# Mutating a minibinder against a Caulobacter DUF3768 protein

The target was the DUF3768 domain-containing protein from Caulobacter.

Target sequence: MTTIDASPVRELNDRFRMEVDHTLGRWVITSALNAKGPLFVQRACRAVQTFTAFGPENDPFGEHDCATLTLDNEAIIWKIDTYLDAEMKYAADHPEDPKRSYRVMTVMLSSDY

Starting binder: MRVRVRVRRLGGLVILTLYVNPDESDPRPWLIFDAFINEDDYDRYPAIAVAIRIDDREHVVILRRIPRNSDEFEAEIR

A model of the two together, with the target as the first chain:
């Protein structure tokens, strides 16, 4: 296995998260989050887009691929999984290449786990 | 079968992402499984069991800390 520099992966993850770039993959929300209503969902997704509080403890690999945040005293968890393609079965073997990877952002409530 | 694990600590929550290659003769296909565990429980136990399902068969991945009190693991699949 070849060591991959985290910077290209981080840049794609940031673009996917911050710009909601559908060419890189798709966003999904859990049924529990959806049940909070469309305004709460919109605010949650916006908070994910603007999240910046990465550090060595919560982002040890430097990929900017998951974190938690608080909205209205509710813990929200978001995570990007990078797959080989849209079937979402296998991990990407080249997550640094947008033509050979498919990203899925999952936004969920703490009650989902 | 080969297993790799990545650990994320998110302030009271730990996410374990398991990458599983079900067929060592084909190095390309790695399945992804997530397990969520309370950080206190994660830190308490020297070994963590994660149930996964591959092609309608259940497996248990046993992650044993090496060295103790670390986020590094030796993995065994049953």
């Amino acid at each position: 296995m070849t060591t991959i520099d985290a910077s290209p992966v981080r840049e794609l993850n940031d673009r996917f998260r911050m710009e909601v770039d559908h060419t890189l993959g798709r966003w999904v929300i859990t049924s529990a989050l959806n049940a909070k209503g469309p305004l709460f969902v919109q605010r949650a997704c916006r908070a994910v887009q603007t999240f910046t509080a990465f550090g060595p403890e919560n982002d040890p690999f430097g990929e900017h691929d998951c974190a938690t945040l608080t909205l209205d005293n509710e813990a929200i968890i978001w995570k990007i999984d990078t797959y080989l393609d849209a079937e979402m079965k296998y991990a990407a073997d080249h997550p640094e290449d947008p033509k050979r990877s498919y990203r899925v952002m999952t936004v969920m409530l703490s009650s989902d786990y | 079968m080969r297993v790799r694990v990545r650990v994320r600590r998110l302030g009271g929550l730990v996410i374990l992402t398991l990458y599983v290659n079900p067929d060592e003769s084909d190095p390309r296909p790695w399945l992804i499984f997530d397990a969520f565990i309370n950080e206190d429980d994660y830190d308490r136990y020297p070994a963590i069991a994660v149930a996964i399902r591959i092609d309608d068969r259940e497996h248990v991945v046993i992650l044993r800390r090496i060295p103790r009190n670390s986020d590094e693991f030796e993995a065994e699949i049953r």

All structures and outcomes here were computed rather than measured, with each mutation's effect judged by comparing predicted interfaces.

## Design 1: W30R

W30R ranked lower than the starting binder. Trp30, in a binder loop, had made a backbone-to-backbone hydrogen bond with target Ala91, and with arginine the complex could not be modelled reliably. Arginine has the same backbone groups, so the indole ring may have been holding the loop in shape.

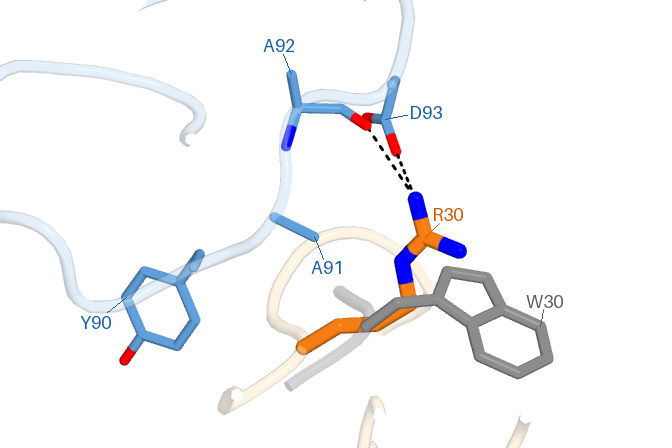
W30R near target Tyr90, Ala91, Ala92 and Asp93, with the old side chain gray, the new one orange and target residues blue. Throughout, dashed lines are the polar contacts of just the one model drawn; the text follows the consensus of the predictions, so the two can differ.

## Design 2: I15E

I15E ranked far worse than the starting binder. Ile15, on the binder's second strand, had rested against target Lys79. Glutamate might seem a natural partner for lysine, but no trustworthy binding mode emerged. The position probably needed a nonpolar side chain, since burying a charge is costly.

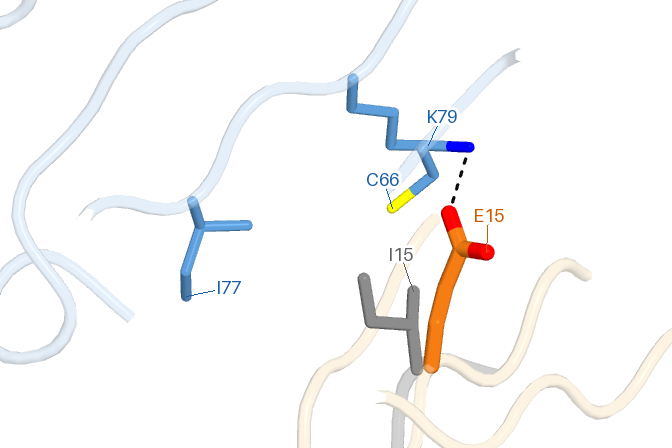
I15E with target Cys66, Ile77 and Lys79.

## Design 3: P29E

P29E came out ahead in the prediction and became the best design so far. Proline and glutamate both leaned on target Tyr90 from this binder loop, while binder Leu10 lost contact with target Cys66. These contacts did not explain the gain, though removing proline's rigid ring may have let the loop settle better.

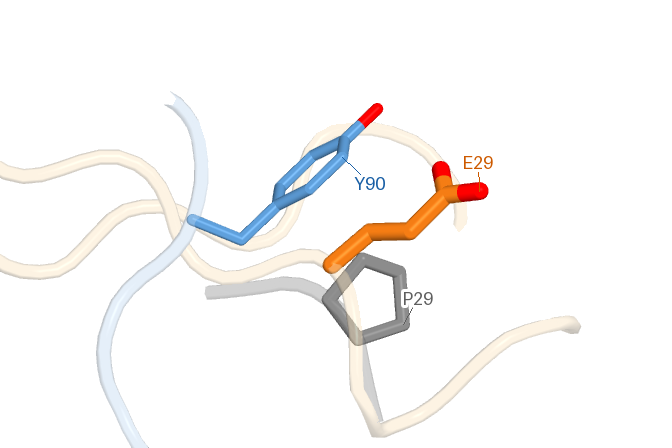
P29E beside target Tyr90.

## Design 4: R8Q

R8Q was computed to be unfavorable and was dropped. On the binder's first strand, glutamine preserved Arg8's packing against target Phe61 and Cys66, but the salt bridge to target Asp65 became a hydrogen bond. Binder Arg6 picked up a bridge to Asp65 and binder Ile15 reached Cys66, apparently without making up for the missing charge.

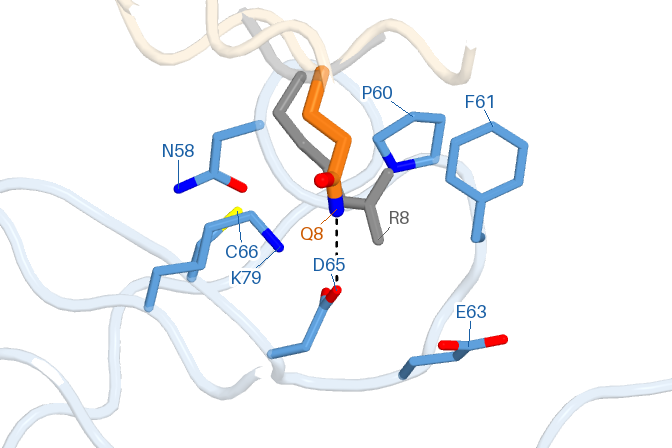
R8Q among target Asn58, Pro60, Phe61, Glu63, Asp65, Cys66 and Lys79.

## Design 5: I15L

I15L ranked higher and was carried forward with P29E. Where isoleucine had touched target Lys79, leucine met target Cys66. Binder Arg9 gained a backbone hydrogen bond with target Glu57, and binder Phe36 replaced Leu13 against target Ile77. Leucine is similarly nonpolar but branches farther from the backbone, which may have seated the sheet better.

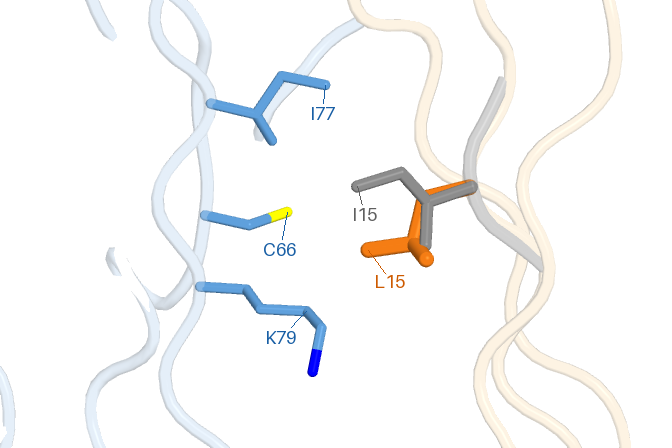
I15L with target Cys66, Ile77 and Lys79.

## Design 6: Y19F

Y19F ranked about level with the best design so far and was not kept. Either ring, projecting from the binder's second strand, lay against target Ala91. In this background, the tyrosine hydroxyl seemed to contribute little.

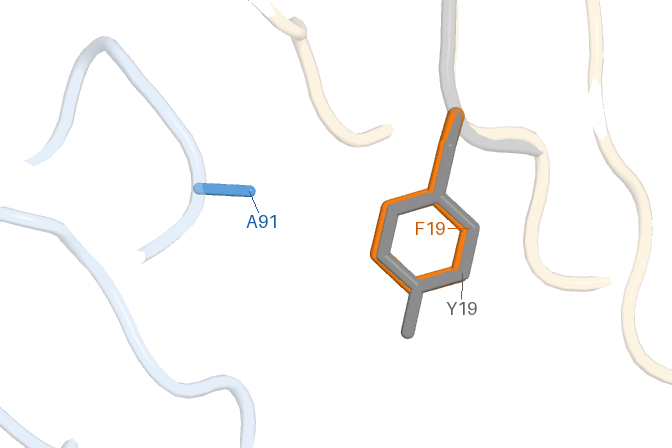
Y19F next to target Ala91.

## Design 7: D71V

D71V was computed to be favorable, joining P29E and I15L in the best design so far. Asp71, in a binder loop, had had no consistent partner, whereas valine nestled against target Pro60 and Phe61. Binder Glu72 also reached Phe61, while binder Leu10 left target Ala67. Covering those two nonpolar rings with a hydrophobic side chain plausibly accounted for the gain.

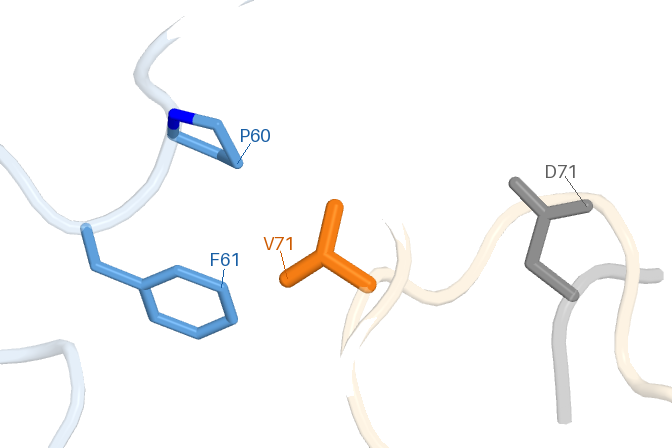
D71V near target Pro60 and Phe61, with the old binder laid onto the new pose.

## Design 8: R6Q

R6Q fell far behind in the prediction. Glutamine, on the binder's first strand, still touched target Phe61 but lost Arg6's salt bridge with target Glu63. New contacts from binder Leu10 to target Ala67 and binder Arg28 to target Asp93 did not rescue it. As at position 8, this acidic stretch of the target seemed to call for a positive charge.

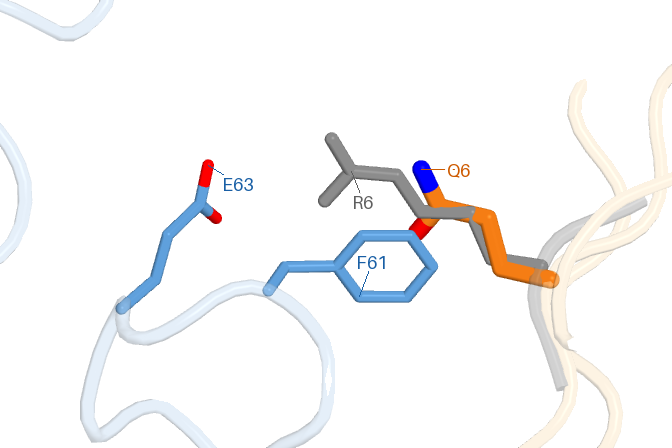
R6Q with target Phe61 and Glu63.

## Design 9: Y19F

Y19F, now tried with D71V present, ranked worse and was set aside. The ring still met target Ala91, but binder Val71 came away from target Pro60 and Phe61, and binder Leu10 traded target Asn58 for Ala67. Losing the Val71 contacts, which design 6 never had, may explain the different outcome, though the link to the hydroxyl was unclear.

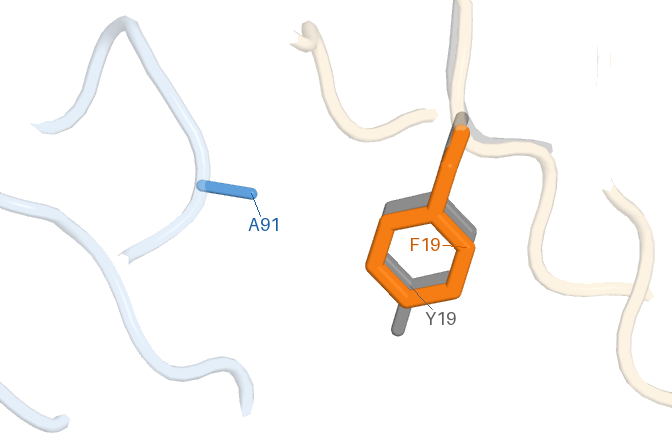
Y19F beside target Ala91.

## Design 10: Y19D

With Y19D, the binder ranked much lower than the best design so far. Tyr19 had covered target Ala91, while aspartate made no lasting contact with the target. A short, charged side chain was probably a poor substitute for a ring against alanine's methyl group, consistent with the milder effects of phenylalanine.

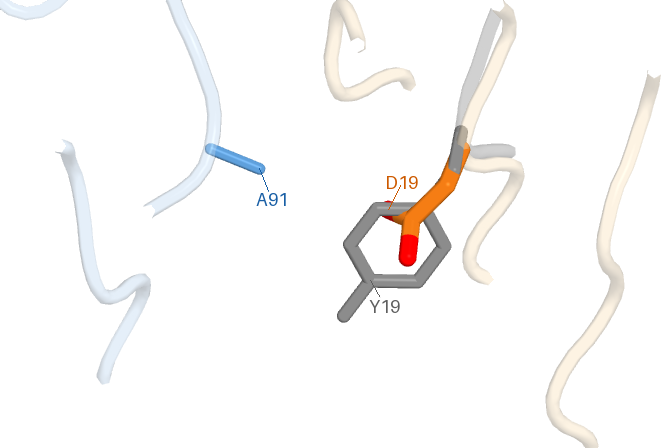
Y19D near target Ala91.

## Design 11: R8K

R8K left the ranking essentially unchanged, so binder Arg8 stayed. Lysine reproduced both the packing against target Pro60, Phe61 and Cys66 and the salt bridge with target Asp65. Together with R8Q, this suggested that a long, positive side chain mattered more than arginine's particular guanidinium group.

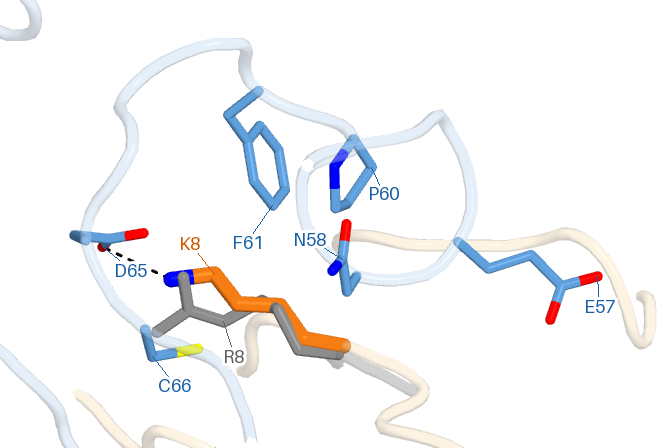
R8K among target Glu57, Asn58, Pro60, Phe61, Asp65 and Cys66.

## Design 12: D34E

D34E came out behind and was not adopted. On the binder's third strand, both acids formed a salt bridge with target Lys79 while sitting near the like charge of target Asp81. Elsewhere, binder Val71 lost target Pro60, binder Glu72 lost target Phe61, and binder Leu10 shifted from target Asn58 to Ala67. The longer side chain may have nudged the binder, but its own contacts did not explain the drop.

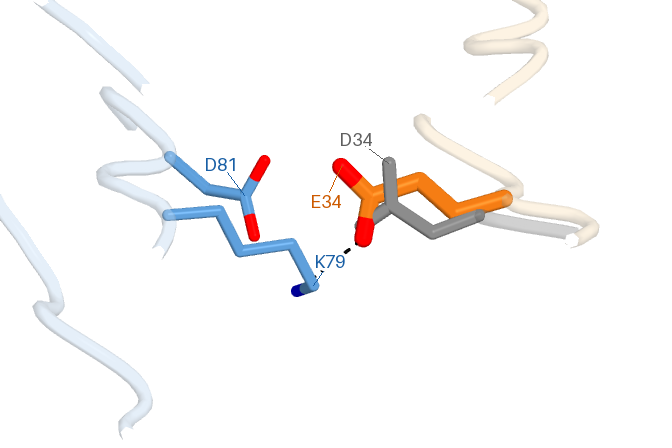
D34E with target Lys79 and Asp81.

## Design 13: A51R

A51R ranked better and was added to the best design so far. Neither alanine nor arginine at this position on the binder's fourth strand made a persistent target contact, so the interface offered no explanation. An indirect effect on the binder's fold or overall charge was possible.

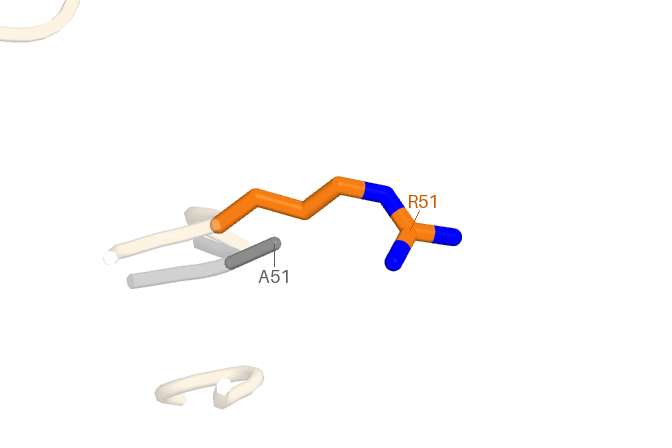
A51R, with no target residue close enough to be drawn.

## Design 14: D56G

D56G was computed to be roughly neutral and was not carried forward. This binder loop position had no regular target partner before or after, which probably explains why losing a charge and adding flexibility mattered so little.

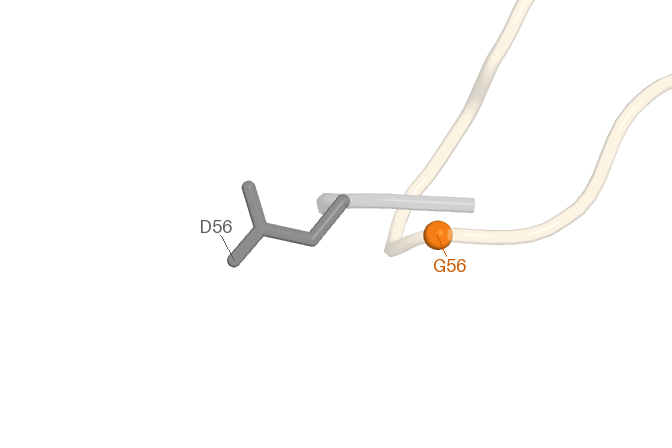
D56G, with no target residue near enough to show.

## Design 15: I32A

I32A ranked lower, so the binder kept Ile32. From the third strand, isoleucine had reached target Asp81, Tyr83 and Ala91, and alanine held none of those contacts. Binder Phe36 also lost target Met108, binder Val71 lost target Pro60, and binder Leu15 moved from target Cys66 to Lys79. Removing this hydrophobic bulk likely left a gap that unsettled the wider interface.

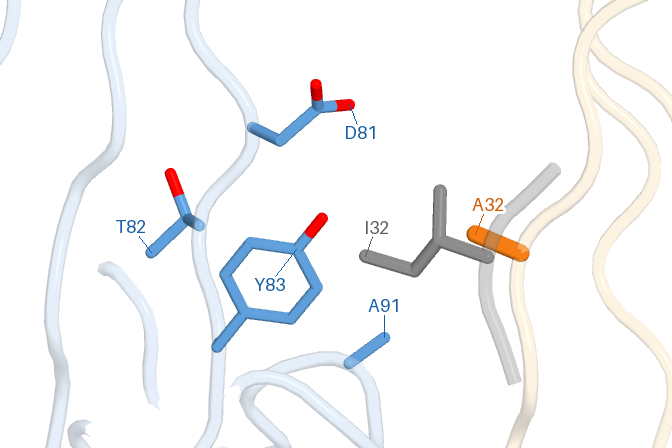
I32A with target Asp81, Thr82, Tyr83 and Ala91.

## Design 16: D34E

D34E, repeated with A51R in place, made no real difference to the ranking and was not kept. Glutamate again paired with target Lys79 close to target Asp81. Binder Arg28 gained a salt bridge with target Asp93, and binder Ile32 lost contact with Asp81. This time the binder's Val71 and Glu72 contacts survived, which may be why the penalty of design 12 did not recur.

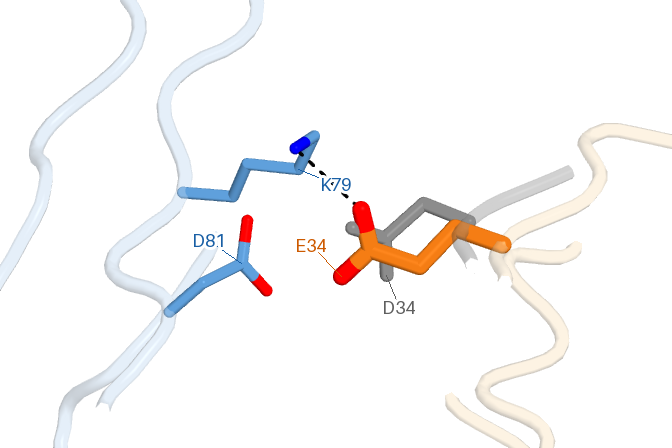
D34E beside target Lys79 and Asp81.

## What this target wants from a binder

The overall best was design 13, carrying I15L, P29E, A51R and D71V. It ranked far higher than the starting binder, with a confidently predicted interface.

Final binder: MRVRVRVRRLGGLVLLTLYVNPDESDPREWLIFDAFINEDDYDRYPAIAVRIRIDDREHVVILRRIPRNSVEFEAEIR

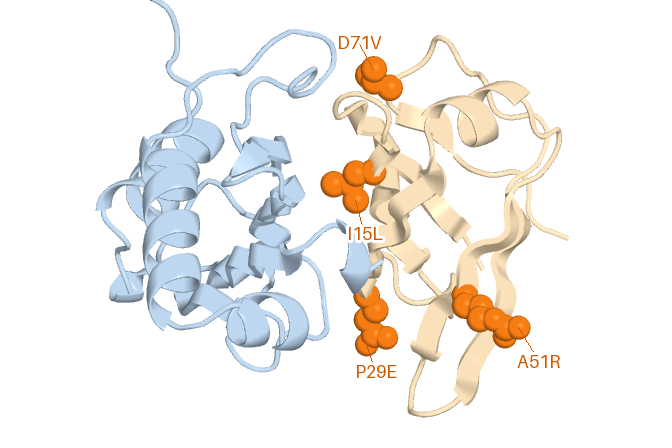
The whole final complex, with the target pale blue, the binder pale orange and side chains that differ from the start as orange spheres.

The predictions favored long, positive side chains at binder positions 6 and 8, which lay against target Phe61 and paired with target Glu63 and Asp65, respectively. Lysine served as well as arginine at 8. Nonpolar packing was the other theme, with binder Leu15 against target Cys66, Val71 against target Pro60 and Phe61, and Ile32 against target Tyr83 and Ala91.

Binder Tyr19 and Trp30, both beside target Ala91, were best left alone, as was Asp34 opposite target Lys79. Glu29 and Arg51 were also favored, for reasons the contacts did not reveal. Binder Arg9, Leu10, Leu13, Leu31 and Phe36 were among the other modelled contacts, but were never mutated.

The predictions argued against glutamine at binder positions 6 and 8, an acid at 15 or 19, arginine at 30 and alanine at 32. Even the conservative Y19F and D34E were neutral at best, and unfavorable when contacts around target Pro60 and Phe61 slipped.